Designing a nanobody against a CRISPR type III-associated protein

The target is a bacterial CRISPR type III-associated protein domain-containing protein, possibly just one domain of it: MAKAKLTFEFLGYWHMGSGAGEGANLDAIVIKTKAGLPFIPGRTVKGIVRESVFSMEELGISGEESGEKLAAEGTTDKLFGKGSPDNSRFDTTFGELMFTSATLGYYMERWAGEPDNEEKRELLYQQVASTKIDNRGLADDKSLRRIEVTVPLKLTAYAESRSEGSDWISVLKAAAPLIRHIGSHRHRGLGRVLVNVEEVS

The starting nanobody is: QVQLQESGGGLVQPGGSLRLSCAASGSVSSILMMGWYRQVPGKERELVATIRILGQTKFADSARGRFTISRGNAKNTVYLQMNNLKPEDTAVYYCWSVTLYVGLDDTWGQGTQVTVSS

A model of the two together, with the target as the first chain:
């Protein structure tokens, strides 16, 4: 069964919000694993990739070697499903693709879980002013409001298909370059990313 | 692996200045931050200053206002400019880096002696 590795290389600071703030001066914190590491939840990975494949489907992009469309009409719904899961609706369609979260990996998570490393893992985060963030994700320390941001780094996720025989890896490879930003505050320069997809055995 | 090489230490009179350099080699693309610690014999190493890959700096209270930290154009080299030196700044100064590899790994240079005396 074919498996793909997705690599998310952040080129600047980024913010994957948890929806919460802390204290009077920290308006937003980033989502973290149990051991305190940054990650992109698997649902979010799937949604980001789905949007890029949908954009490719709308553009009608074809494979250069075959001349056939890489994302023919209906490809997005086949791979990712129709509609969101909703217990009030009984006609949902499940997609073929399953995605992990994008993480720093198992060994990094184990390392971060050790009590002696608690202070070191905080080096992955910084607070910045929420109102004056430059193109590198940096701001004047004297601003009144702050958000938490994550340093530039590379995350890895994996994808597999429930079905055999589809050319979904080529579809993802072609769609990945359409993903240019992940996370919030992109208008302030956060979340620039390079996404790569490769098949793994 | 990252290797760190310090230079620029020496003997200076109180009130004088020195500029320490640290050149990183090896797997330098994985460096998250670099900086300087110092150690007086019989004491633990203490932070002096750090600089992150995008230029943010942090200083120990003892260094703030007198020292500056910067990176070279290639970003593999960091500098510690030490002004208005005092006898209590006498120590071995170590370059330090943190890389993201398997965990956050510290790498240390061999150290350079700074002596401030009349």

The site spans the target's helical residues Y107, M108, W111, K120, R121, L123 and L124, strand residues Y125, Q126 and V128, and loop residues Y13, V151 and L153. Numbering is sequential along each chain, with no antibody scheme applied. Every structure and binding outcome here is a prediction, with no experimental measurement behind it.

At the start, the nanobody's CDR1 rests L32 on target V151, while CDR2 reaches target Y13, P152 and the backbone of L123. CDR3 lies against the helices and forms a salt bridge from D106 to target K120. Each variant mutates the incumbent, the best design so far, and is compared with it.

1. G103L, in CDR3, leaves the modelled interaction about as strong as before. The glycine only grazes target M108 and W111, whereas leucine packs against both. In CDR2, R52 adds a hydrogen bond to the target's Y125 backbone and a contact with Q126, and I53 meets target Y13, but Q56 loses its hydrogen bond and packing there. Gains and losses may cancel, and the starting design stays.

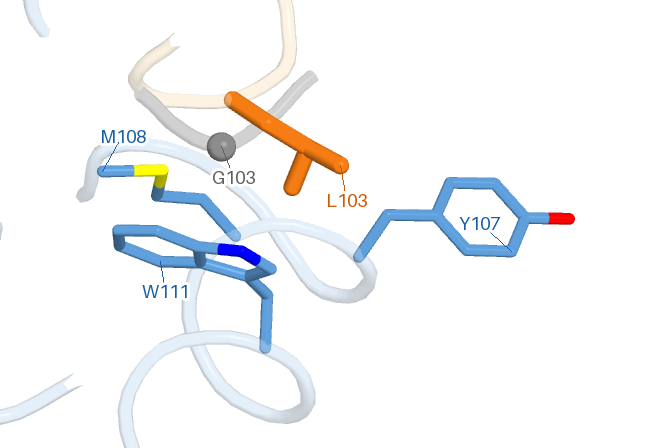
G103L beside target Y107, M108 and W111, with the old side chain gray, the new one orange and target residues blue. These views use one predicted model apiece and draw its polar contacts as dashes; only those that persist from model to model count as bonds in the text.

2. With L104Y, the modelled interaction gets much weaker. This CDR3 leucine sits against target W111, K120 and L124, and the tyrosine variant cannot be placed reliably on the target. A rigid ring tipped with a hydroxyl is probably a poor fit for a hollow that suits a smaller, greasy side chain.

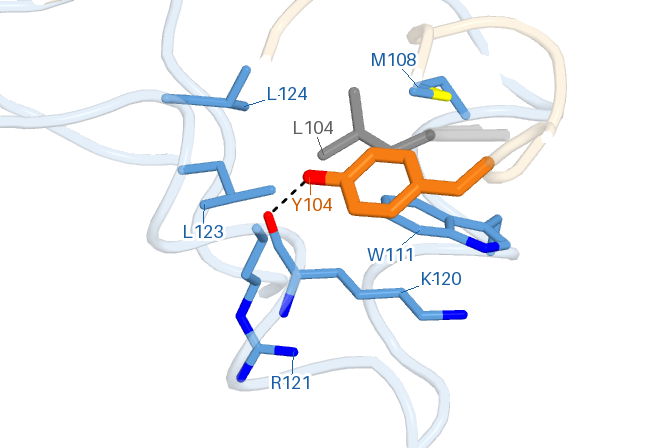
L104Y with target M108, W111, K120 and L124.

3. G103L+L104I strengthens the modelled interaction and becomes the incumbent. L103 again covers target M108 and W111, while I104 keeps the old leucine's partners and adds M108. As in variant 1, R52 gains the target's Y125 backbone and Q56 lets go of Y13. Since G103L alone is neutral, isoleucine's different branching seems to make the difference, though it may need L103 beside it.

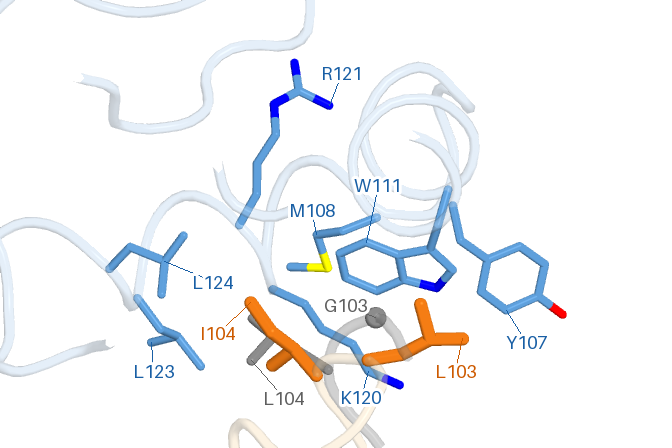
G103L+L104I among target M108, W111, K120 and L124.

4. R52M+V98Y makes the modelled interaction far weaker. In the incumbent, R52 hydrogen-bonds to the backbone of target L123 and Y125, and V98 in CDR3 leans on L123. Methionine's side chain cannot donate those bonds, and tyrosine needs much more room than valine. With no trustworthy pose, either mutation or both could be responsible.

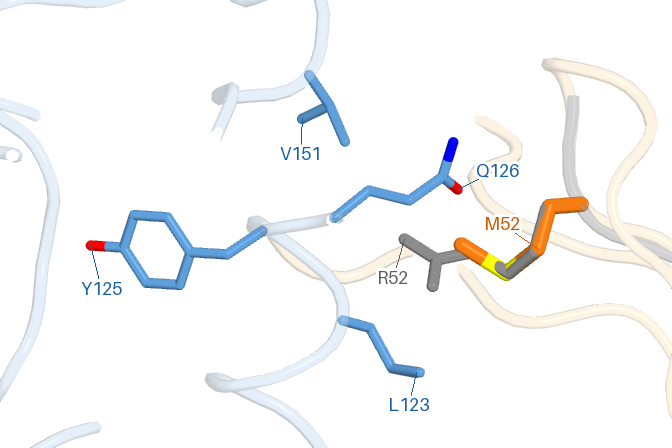
R52M near target L123, Y125 and Q126, with the variant laid onto the earlier design's pose.

5. Under L32V+R52Y, the modelled interaction weakens sharply. Valine shortens the CDR1 side chain that reaches target V151, and tyrosine replaces arginine's flexible hydrogen-bond donor with a stiff ring. Both could loosen the fit, but the binder's placement is too uncertain to tell them apart.

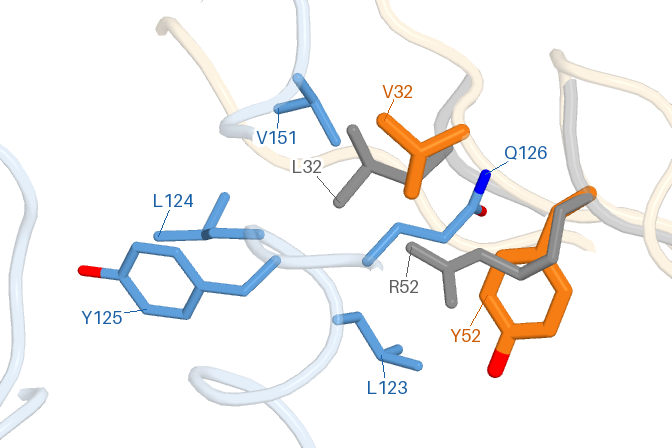
L32V+R52Y near target L123, Y125 and V151, with the variant laid onto the earlier design's pose.

6. I104E gives a much weaker modelled interaction. The isoleucine nestles among target M108, W111, K120 and L124, and with glutamate no dependable pose emerges. The nearby lysine might look like a partner for an acid, but the surroundings are largely nonpolar, and burying a charge there is likely to be costly.

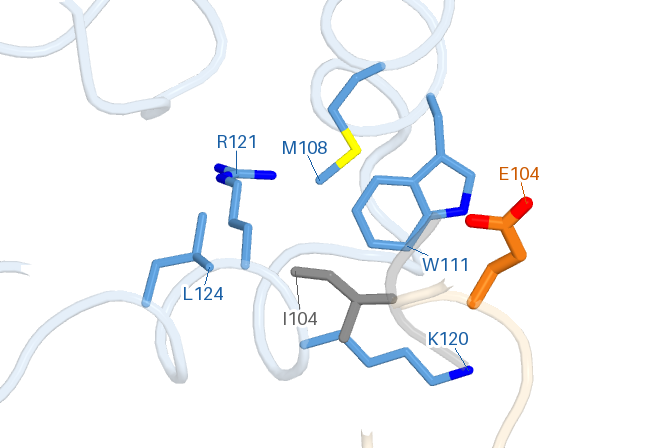
I104E among target M108, W111, K120 and L124, with the variant laid onto the earlier design's pose.

7. For R52T+L103F, the modelled interaction gets weaker. The binder shifts, and T52 rests on target P152 in place of arginine's backbone bonds, while F103 keeps W111 but loses M108. Binder L54 moves from target Y13 to L11, and Q56 reaches G12 and the Y13 backbone. CDR1 gives up its contacts from L32 to target V151 and from M33 to L123. The new arrangement apparently fails to repay these losses, though neither mutation can be singled out.

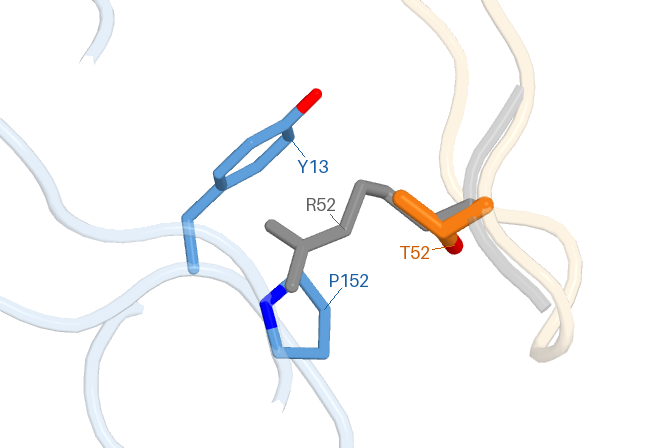
R52T with target Y13 and P152, with the old binder laid onto the new pose.

8. L32Y+I53N weakens the modelled interaction greatly. Binder L32 packs against target V151 and I53, in CDR2, against Y13. The variant puts a larger ring at the first spot and a polar amide at the second, and has no well-defined pose. Crowding or lost nonpolar contact could each contribute.

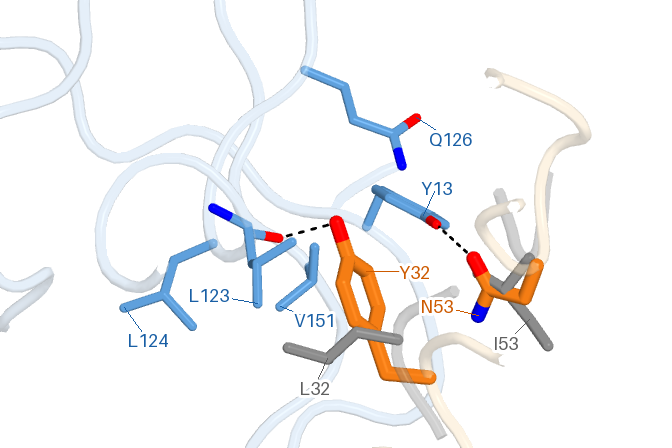
L32Y+I53N near target Y13, L123 and V151.

9. After L100R+V102L, both in CDR3, the modelled interaction is far weaker. Binder L100 lies against target M108 and L153, while V102 only skims M108. Bringing arginine's charge onto that greasy patch is a plausible cause, but the larger residue at 102 could also interfere, and the pose is too doubtful to decide.

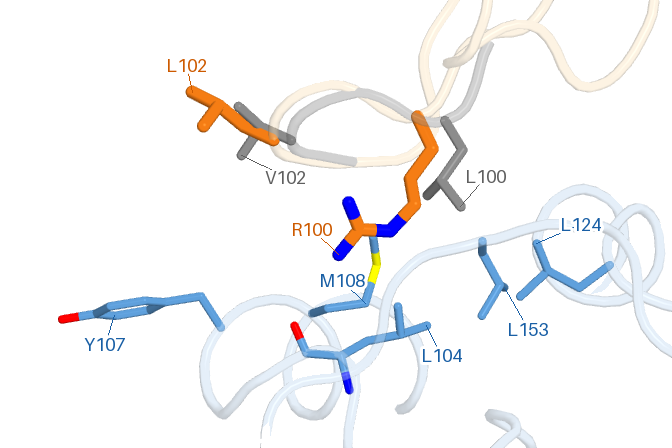
L100R+V102L near target Y107, M108, L124 and L153.

10. V98S makes no real difference to the modelled interaction, so the incumbent stays. Serine keeps only a faint touch on target L123, where valine packed. However, binder L32 now meets L123 and R52 meets target Q126, which may compensate for the smaller side chain.

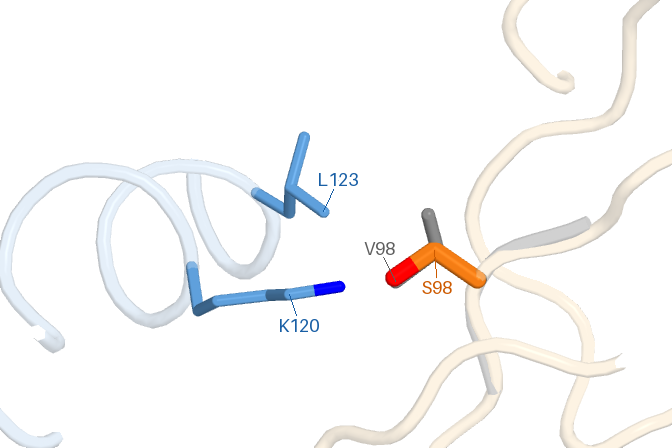
V98S beside target K120 and L123.

11. The modelled interaction weakens with L32F. Leucine's contact with target V151 gives way to a variant whose pose is uncertain. Phenylalanine is also hydrophobic, so the trouble probably lies in size or shape. That would fit the earlier valine and tyrosine variants too, although each carried a second mutation.

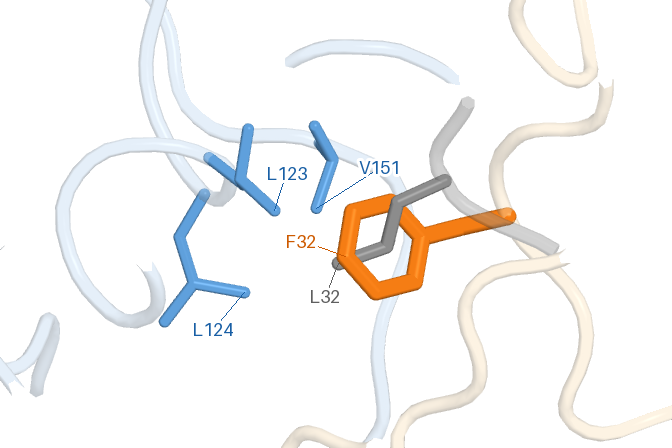
L32F near target L123, L124 and V151.

12. D106Q also yields a weaker modelled interaction. In the incumbent, this CDR3 aspartate only brushes target K120, and glutamine makes no lasting contact at all. Binder R52 loses its bond to the target's L123 backbone as well. Opposite charges attract even without close contact, which may be why neutralizing the aspartate matters.

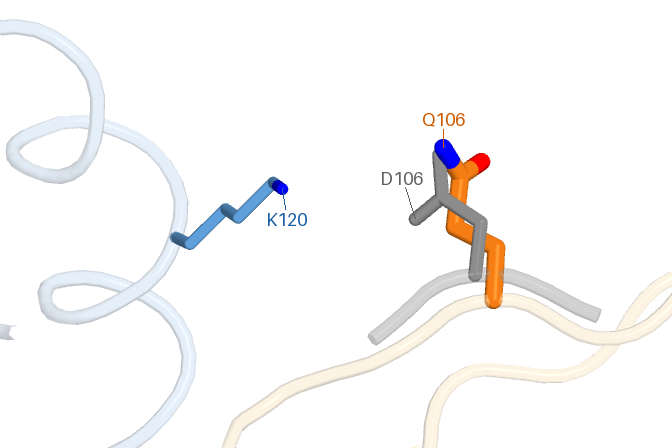
D106Q near target K120.

13. R52N+L100M leaves the modelled interaction much weaker, with no convincing pose. Asparagine can donate hydrogen bonds but may be too short to reach the backbone of target L123 and Y125. Methionine stays nonpolar but lacks the branched shape that leucine presents to target M108 and L153. Their separate effects are unknown.

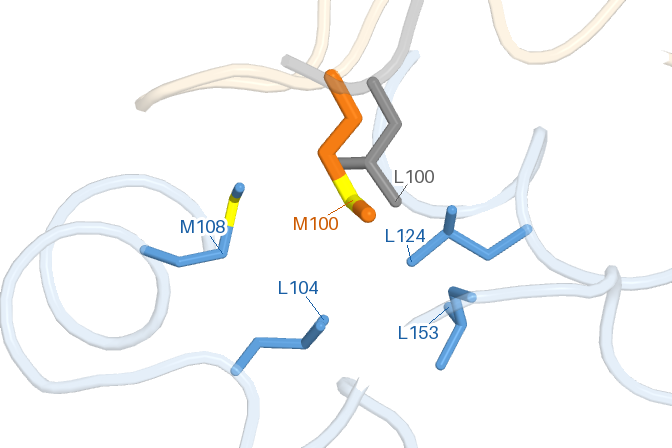
L100M near target M108, L124 and L153.

14. Trimming one carbon with I104V weakens the modelled interaction. Valine still packs against target W111, K120 and L124 but falls short of M108, and a new contact between binder R52 and target Q126 does not make up for it. Together with the tyrosine and glutamate results, this suggests a nonpolar hollow that is particular about size.

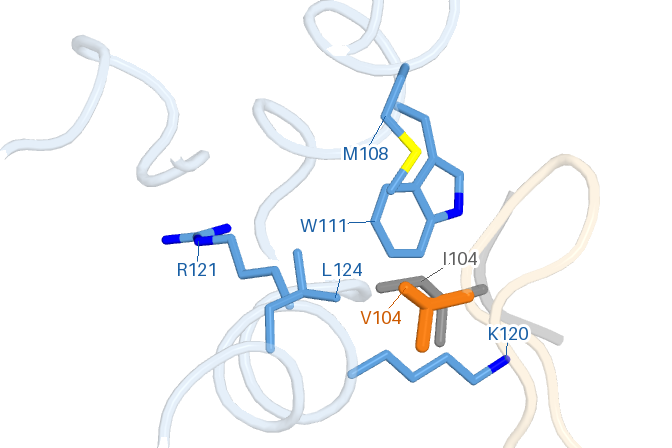
I104V among target M108, W111, K120 and L124.

15. With Y101G, the modelled interaction gets stronger, and this variant takes over as incumbent. The CDR3 tyrosine has no persistent contact with the target, and glycine merely grazes M108, while binder R52 picks up target Q126. These small changes hardly explain the gain. Glycine's flexible backbone may let the loop settle more comfortably.

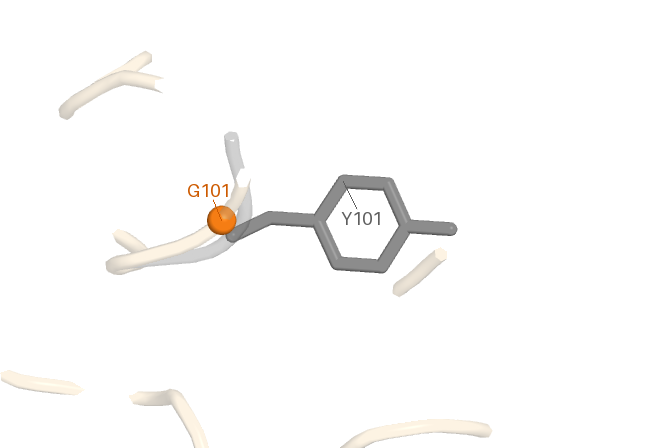
Y101G, with no target residue close enough to be drawn.

16. I53P makes the modelled interaction stronger and is carried forward. Proline touches target Y13 only lightly, where isoleucine packed against it, and binder R52 loses its bond to the target's Y125 backbone. The contacts therefore do not account for the result. One possibility is that proline's ring holds CDR2 in a useful shape.

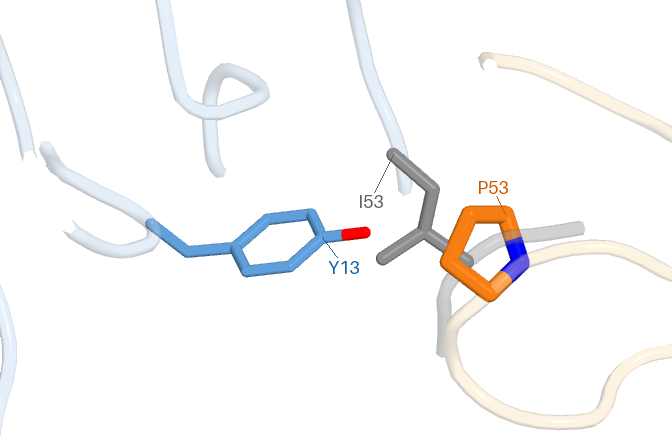
I53P beside target Y13.

The best design overall carries I53P+Y101G+G103L+L104I. Its modelled interaction is far stronger than that of the starting nanobody, and its interface is predicted with confidence.

Its sequence is: QVQLQESGGGLVQPGGSLRLSCAASGSVSSILMMGWYRQVPGKERELVATIRPLGQTKFADSARGRFTISRGNAKNTVYLQMNNLKPEDTAVYYCWSVTLGVLIDDTWGQGTQVTVSS

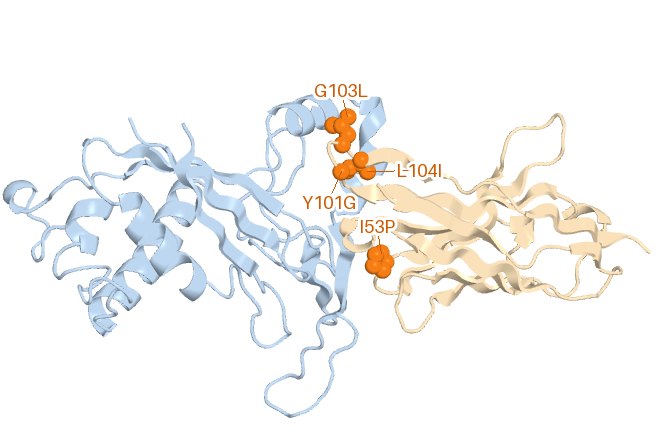
The final complex, with the target pale blue, the binder pale orange and side chains that differ from the start as orange spheres.

For this target, the predictions favor branched, nonpolar CDR3 side chains against the helices. Binder I104 fills the space among target M108, W111, K120 and L124, with L103 alongside on M108 and W111 and L100 on L124 and L153. Position 104 is best kept as isoleucine, since valine appears too small, tyrosine too bulky and glutamate too polar. An acid at binder position 106 is also favored, and in the final model it forms a salt bridge with target K120.

In CDR1, the predictions favor leucine over an aromatic ring at 32, where it packs on target L123, L124 and V151, with M33 also on L123. In CDR2, R52 bonds to the target's L123 backbone and lies against Q126, while L54 covers Y13 and Q126. Every variant replacing R52 or L100 has a weaker modelled interaction, so both are sensible to keep, although neither is ever mutated alone. Binder position 98 tolerates serine as well as valine. Finally, the predictions favor glycine at 101 and proline at 53, which have little contact with the target and may help by shaping the loops that do the packing.